Fitting a Nanobody to Ferredoxin

How does a binder get a grip on a surface where acidic side chains lie among oily ones and stretches of backbone? Charged and polar groups give up water when they are covered and need partners in return, while nonpolar groups need a close fit. That is the problem posed by this site on ferredoxin, a small electron carrier, where a helix, a loop and a strand run toward the end of the chain. All the structures and outcomes here are model predictions, and none comes from an experiment.

The target sequence is: MVKVTIDRPGCISCESCWTLCPDVFEQNPEDEFSEIMEQYRVNDNPAEGEVPEDLADCVWEAADSCPVTVIIVED

The binder, a nanobody, starts as: QVQLQESGGGLVQAGGSLRLSCAKSGRRITIIAMGWFRQAPGKEREFVAAIERAYDSINYADSVKGRFTILRDKGMNTAYLQMNSLEPEDTAVYYCAAILGLEPDRDRFSFWGQGTQVTVSS

A model of the two together, with the target as the first chain:
């Protein structure tokens, strides 16, 4: 499992995370910030998730592509 | 644990060049900044250069501007310091440092390497 944390208020809605990794990230329609898909959330928190290893590569790609570095990944 | 390891130090004549490397190992975690510091004998450790992942923001100490260049790989698991036009005053132990994404104080470098010696002879 890979731990993912999003500093959601810092998100600029650049679209790269949900473009690169749509299975894990989506845009919240109310605040327009990146959030973690419901099925991967920790404690139903849109800012915290645990993701299976088969999605790890795209999660890291999304984090590496974020221009404001709001996505933090830990293995 | 996260570990930083410097390499590329050595002896070089004044006017020469060296490239230092810093590799992160251990637990894989997002790095938000990497930097280089140096300490000459009898002096306090001083800032040399840093690169922040956000927008690739780069800062240099005035003493090295135009001569040194900080670089990183895509994932920021490796940082480099290209040192050109080296002077005897650049002689020091050079330390790599990092700020991790989960650190509570994102303004302070909390992880440090062991250091690599750079000696510039006249």
């Amino acid at each position: 499992m890979v731990k993912v944390t999003i500093d959601r208020p810092g998100c600029i809605s650049c679209e790269s995370c949900w473009t690169l990794c749509p299975d894990v990230f989506e845009q919240n329609p109310e605040d327009e910030f990146s959030e973690i898909m419901e099925q991967y959330r920790v404690n139903d928190n849109p800012a915290e998730g645990e993701v299976p290893e088969d999605l790890a590569d795209c999660v890291w790609e999304a984090a590496d592509s974020c221009p404001v570095t709001v996505i933090i990944v830990e293995d | 644990q996260v570990q930083l390891q410097e390499s590329g130090g050595g002896l070089v004549q004044a006017g020469g060049s060296l490239r230092l490397s810093c590799a992160k190992s251990g637990r894989r975690i997002t790095i938000i900044a990497m930097g280089w510091f140096r300490q000459a004998p009898g002096k306090e450790r001083e800032f040399v250069a840093a690169i922040e992942r956000a927008y690739d923001s780069i800062n240099y100490a005035d003493s090295v501007k135009g001569r040194f260049t900080i670089l990183r790989d895509k994932g920021m698991n490796t940082a480099y310091l290209q040192m050109n036009s080296l002077e005897p005053e650049d002689t020091a132990v050079y330390y790599c440092a990092a700020i991790l994404g989960l650190e509570p104080d994102r303004d302070r470098f909390s992880f440090w390497g062991q250091g690599t010696q750079v000696t510039v002879s006249s």

Residues are numbered sequentially along each chain, without an antibody numbering scheme. The binder's three recognition loops are CDR1, CDR2 and CDR3. Each variant is built on the running best and compared with it, beginning with the starting design, which has no reliable modelled pose.

R108E reverses a charge in the binder's CDR3, where the unsettled pose leaves the arginine with no known partner. Does the binder attach better afterward? No, it is predicted to attach about as before. The pose stays uncertain, so there are no contacts to interpret, and the starting design remains the running best.

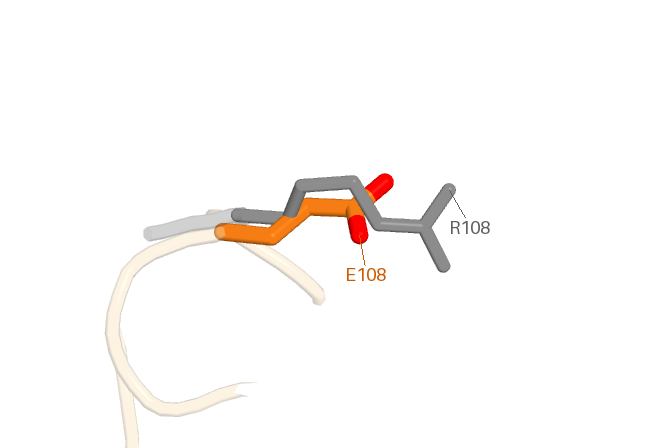
R108E is shown with no target residue near enough to draw; in the close-ups, old side chains are gray, new ones orange and target residues blue. Only one of the repeated predictions is pictured each time, with dashes for its possible hydrogen bonds; some don't hold up in repeat predictions, and the text doesn't count them.

G101D puts an acid in place of a CDR3 glycine whose contacts are likewise unknown. Would this variant be preferred for engaging the target? No, the running best is predicted to bind better, and G101 stays. There is still no dependable pose. Lost loop flexibility or added negative charge near an acidic protein might be responsible.

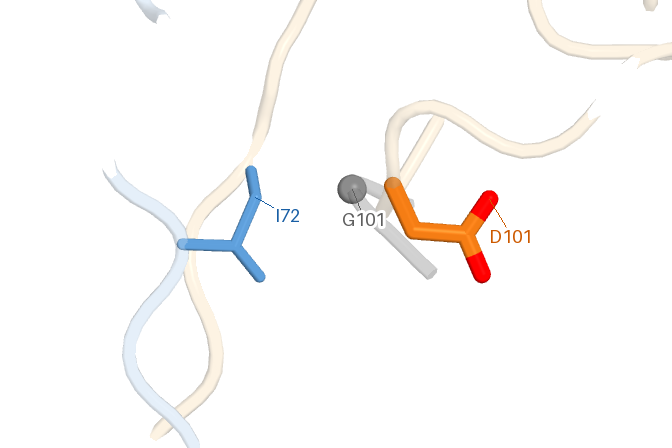
G101D is shown with target I72.

R27W+R53S replaces an arginine in CDR1 and another in CDR2, neither with an established contact. How does binding shift, if at all? It shifts upward in the prediction, and both mutations are carried forward. A defined pose appears, with W27 lying against target E74 and S53 both touching and hydrogen bonding to target T69. A broad ring and a small hydroxyl may fit here better than long, flexible cations, though the credit cannot be divided between them.

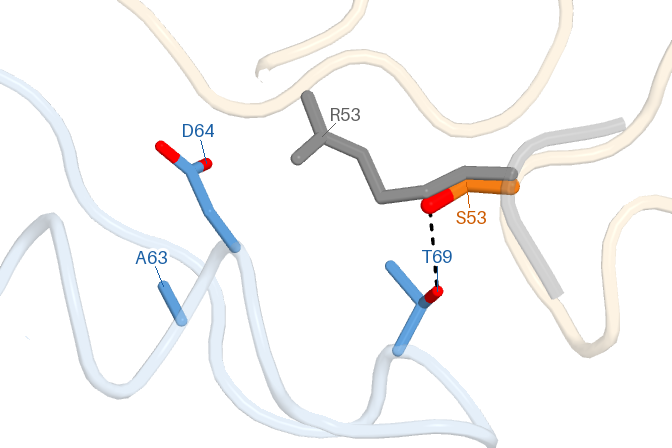
R53S is shown with target A63, D64 and T69.

L102N changes a CDR3 leucine that only grazes target I72 and E74. Is this variant predicted to be the better binder? Yes, and it becomes the running best. N102 hydrogen bonds to E74, while the binder's W27 loses its packing on that residue. An amide can donate a hydrogen bond where leucine cannot, which plausibly makes it a better neighbor for the acid.

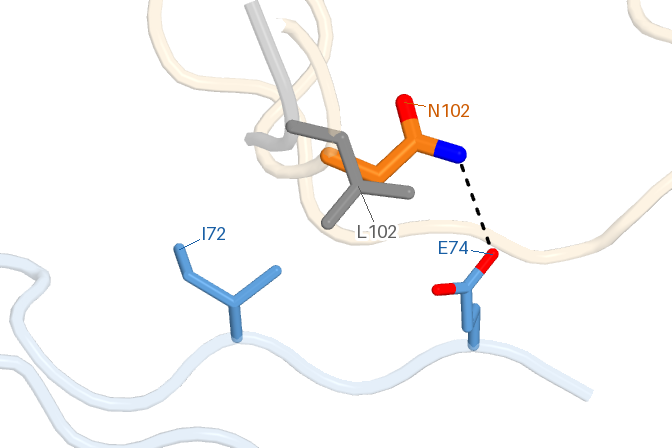
L102N is shown with target I72 and E74.

I29T puts a smaller, polar side chain in CDR1, where the isoleucine rests against target E74. Does the binder now attach better? No, its predicted attachment is far weaker, so I29 stays. T29 hydrogen bonds to the backbone of target V73, but the packing on E74 is gone. The new bond apparently cannot replace the fit of the nonpolar side chain.

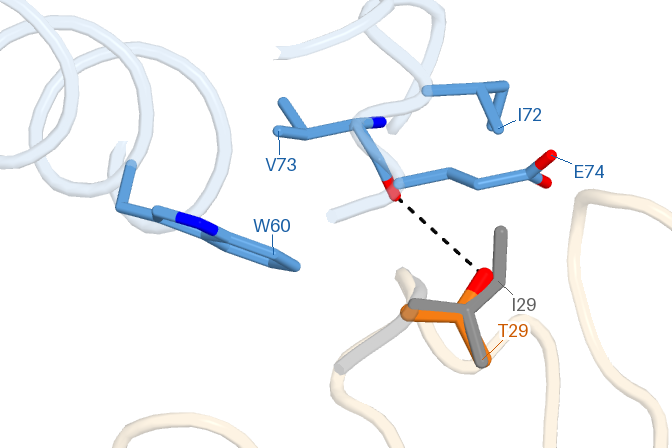
I29T is shown with target W60, I72, V73 and E74.

Y55M+G101F changes CDR2 and CDR3 together. Y55 lies against target P67 and V68 and shares a backbone hydrogen bond with P67, while G101 just brushes target I72. Would the pair be preferred over the running best? No, it is predicted to bind far less well and is dropped. The pose becomes unreliable. Losing the tyrosine ring, crowding the glycine's place, or both could explain this.

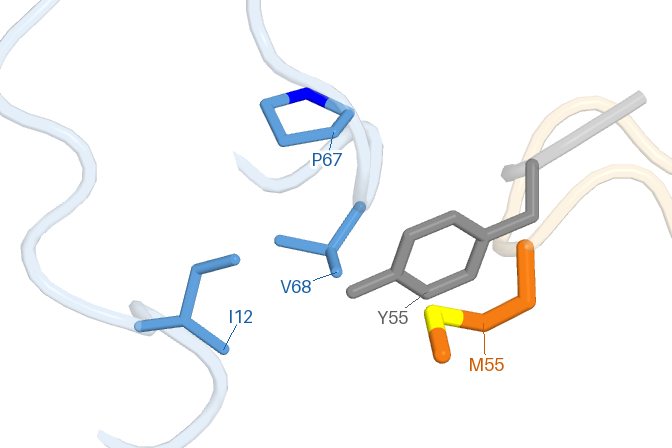
Y55M is shown with target I12, P67 and V68.

I29Y puts an aromatic ring in place of the isoleucine that sits against target E74. Which way does binding move? It moves sharply downward in the prediction, and the running best stands. The variant has no trustworthy pose. Taken with the threonine result, this suggests that position 29 needs a particular size and shape, which extra bulk does not supply.

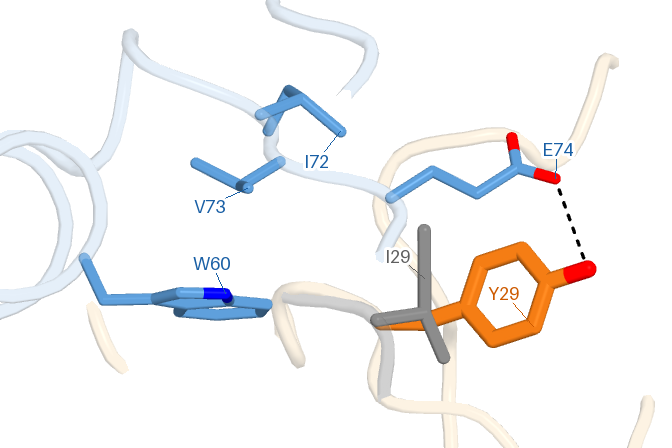
I29Y is shown with target W60, I72, V73 and E74.

I31T alters a CDR1 isoleucine with only a glancing contact to target T69. Is this the better binder? Yes, it is predicted to be, and T31 is kept. The threonine touches T69 just as lightly, so the contacts do not explain the gain. A polar group may simply be more comfortable where there is little to pack against. Notice how differently the same substitution fares two positions away.

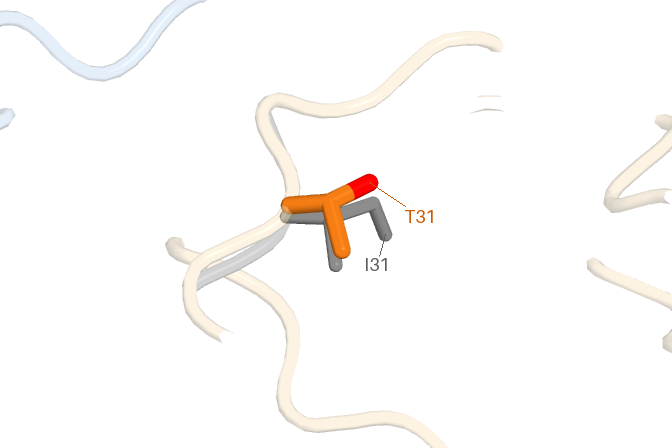
I31T is shown with no target residue close enough to draw.

R28I+A54M changes two residues at the interface. In CDR1, R28 leans on target W60 and pairs its backbone with that of target D75. In CDR2, A54 sits against target V68 and hydrogen bonds through its backbone to target T69. Does the binder attach better with these mutations? No, it is predicted to attach far less well, and neither is kept. The pose loses its definition. Isoleucine may lack the reach to cover W60, or methionine may be too large for alanine's place.

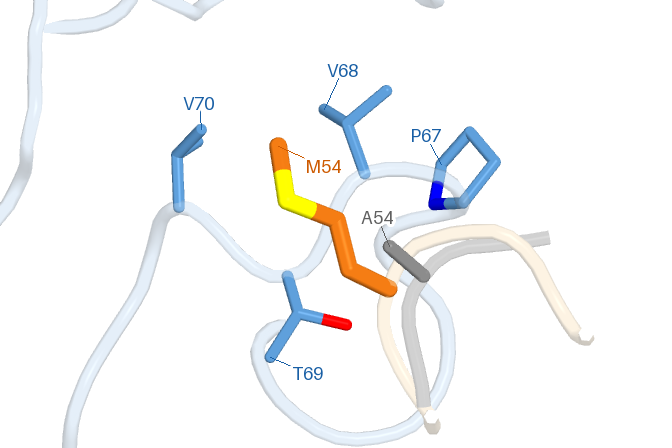
A54M is shown with target P67, V68, T69 and V70, with the variant laid onto the earlier design's pose.

D107N removes a negative charge from a CDR3 residue that has no lasting contact with the target. Would this variant be preferred? No, neither it nor the running best is predicted to bind better, so D107 stays. N107 finds no steady partner either, which fits the lack of change.

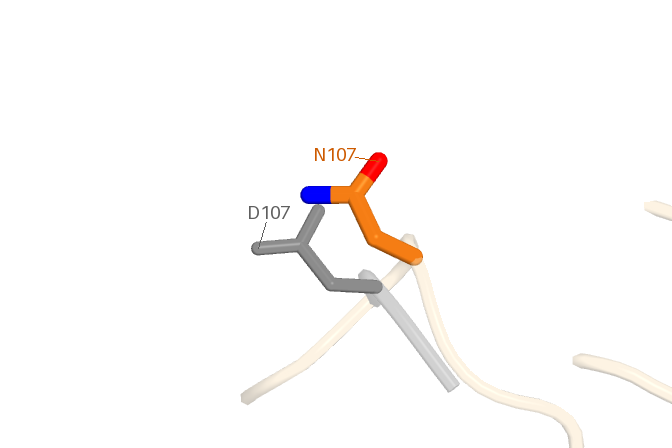
D107N is shown with no target residue within drawing range.

R28E+Y55V replaces the arginine that lies on target W60 and the tyrosine that covers target P67 and V68, each of which also makes a backbone hydrogen bond. How does binding respond? The prediction falls steeply, and the pair is discarded. No reliable pose remains. Glutamate would bring negative charge near target D64 and D75, and valine offers less surface than tyrosine, so either could be at fault.

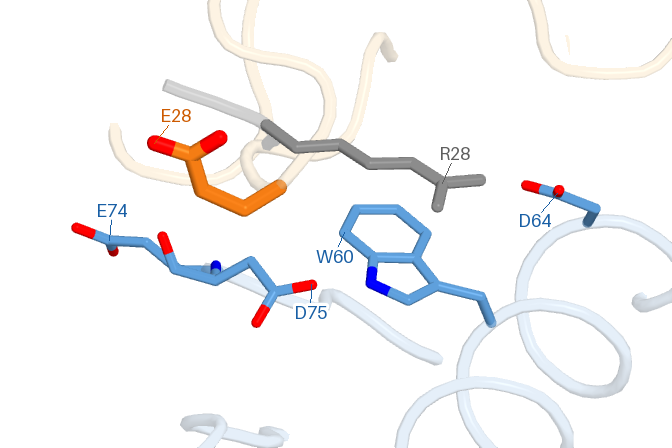
R28E is shown with target W60, D64, E74 and D75, with the variant laid onto the earlier design's pose.

R106Y exchanges a CDR3 arginine that skims target I72 for an aromatic residue. Is the variant predicted to bind better? Yes, and Y106 joins the running best. Its contact with I72 is still marginal, leaving the reason unclear. An uncharged ring might suit that nonpolar neighbor, or it might steady the binder's own loop.

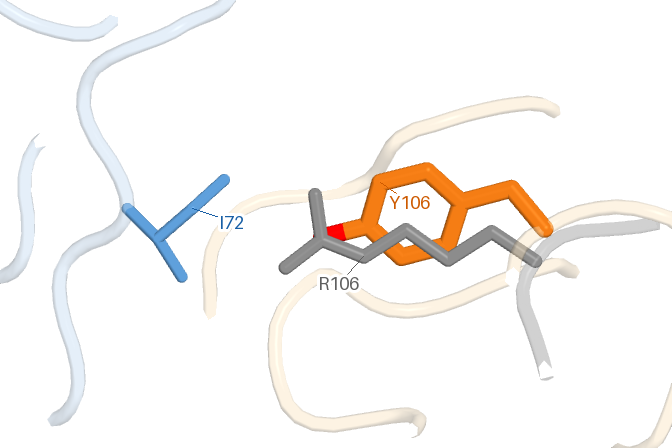
R106Y is shown with target I72.

W27Y+D107N pairs a change of ring in CDR1 with the earlier acid-to-amide mutation. At this stage W27 only brushes target E74 and D75, and D107 has no steady partner. Does the binder attach better? Yes, it is predicted to, and both mutations are carried forward. Y27 packs against E74 and hydrogen bonds to it, while N107 still makes no lasting contact. Tyrosine's combination of ring and hydroxyl is the likelier cause, since D107N alone made little difference on an earlier design, but W27Y is not tested separately.

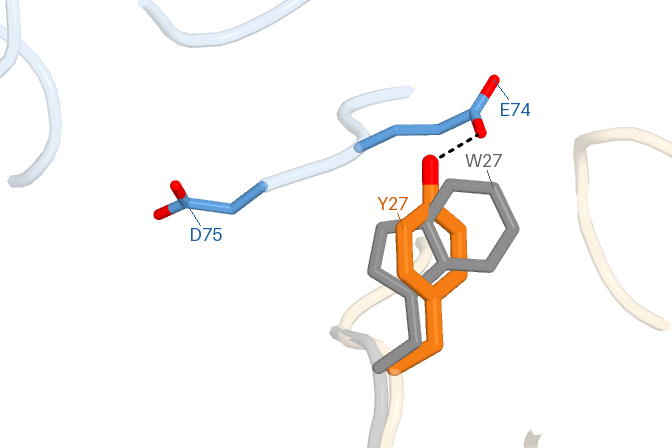
W27Y is shown with target E74 and D75.

I29R places a positive charge where the isoleucine packs against the acidic target residue E74. Would this be preferred over the running best? No, the running best is predicted to bind far better and is retained. Yet R29 keeps the packing and adds a salt bridge to E74. The binder's N102 also packs on target I72 and regains a hydrogen bond to E74 that had lapsed. These contacts do not account for the loss. Threonine, tyrosine and arginine all differ from isoleucine in shape and polarity, so a compact nonpolar residue may be what holds this loop in its binding shape.

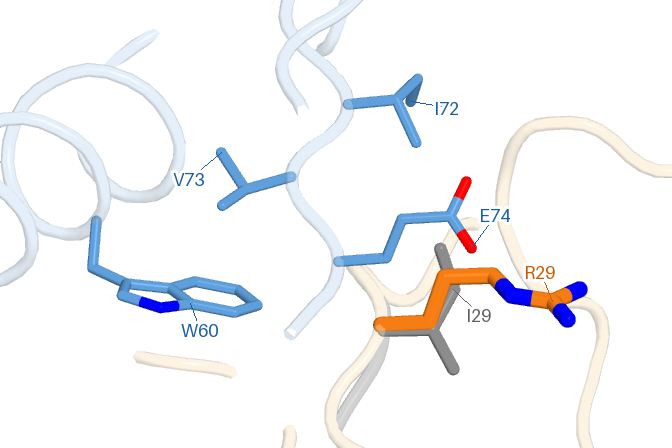
I29R is shown with target W60, I72, V73 and E74.

R28K+T30K puts two lysines in CDR1. R28 has its contacts with target W60 and D75, while T30 rests on target I72 and hydrogen bonds to the backbone of target V73, through both its own backbone and its side chain. How does binding shift? It drops greatly in the prediction, and both original residues stay. The pose becomes uncertain. Lysine lacks arginine's flat end for lying on a ring, and it lacks threonine's short reach to the strand. Either loss could matter.

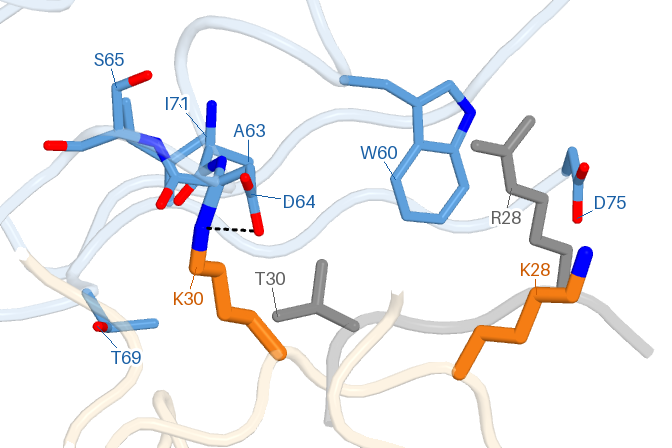
T30K and R28K are shown with target W60, A63, D64, S65, T69, I71 and D75.

Y27N+Y55H replaces two tyrosines with smaller polar residues. Y27 packs on and hydrogen bonds to target E74, and Y55 touches target V68 while pairing its backbone with target P67. Is this variant predicted to be the better binder? No, it is predicted to be worse and is set aside. N27 has no steady contact, whereas H55 preserves the tyrosine's contacts and the binder's R28 gains a salt bridge to target D64. That points toward the lost hold on E74, although the two mutations are not separated.

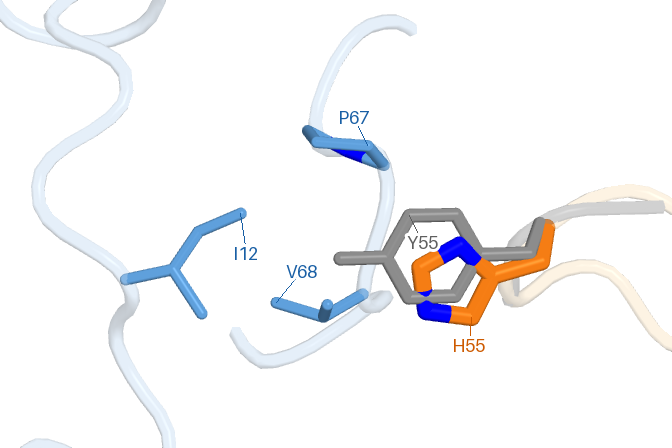
Y55H is shown with target I12, P67 and V68.

The best design overall carries R27Y+I31T+R53S+L102N+R106Y+D107N relative to the start. It is predicted to bind far better than the starting design, with a confidently modelled interface.

Its sequence is: QVQLQESGGGLVQAGGSLRLSCAKSGYRITTIAMGWFRQAPGKEREFVAAIESAYDSINYADSVKGRFTILRDKGMNTAYLQMNSLEPEDTAVYYCAAILGNEPDYNRFSFWGQGTQVTVSS

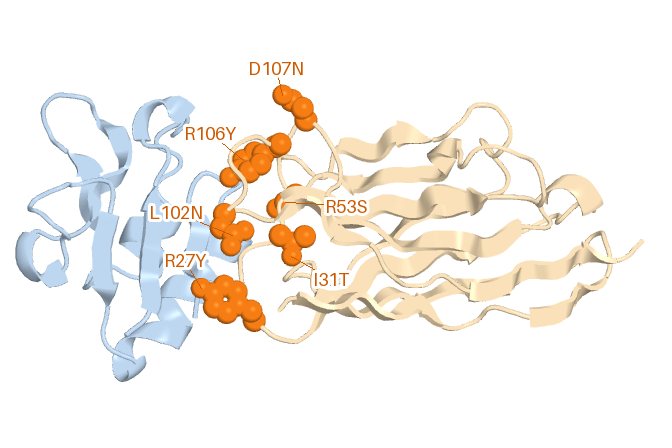
The final complex is shown with the target in pale blue, the binder in pale orange and the side chains that differ from the start as orange spheres.

So what does this target want? The predictions favor a binder whose CDR1 runs along the end of the target chain. Position 27 does best with tyrosine, a ring that can also hydrogen bond to target E74. R28 lays a long side chain on target W60 and pairs its backbone with D75. Position 29 needs the compact, nonpolar isoleucine against E74, and the small hydroxyl-bearing T30 covers target I72 while bonding to the backbone of V73.

CDR2 holds the neighboring target loop, with a small polar S53 at T69, a small A54 at V68 and T69, and an aromatic Y55 at P67 and V68. The evidence at 27, 28, 30 and 53 to 55 comes from paired mutations, so those preferences are less certain than the one at 29. T31, N102 and Y106 are also favored, though none is a firm contact in the final interface.

The predictions argue against polar, charged or bulky replacements at 29, an acid at 101, and paired changes that disturb the residues bonding to the target's backbone. They give no general reward for positive charge, even on this acidic protein, and a new hydrogen bond or salt bridge appears worth having only when the surrounding fit is preserved.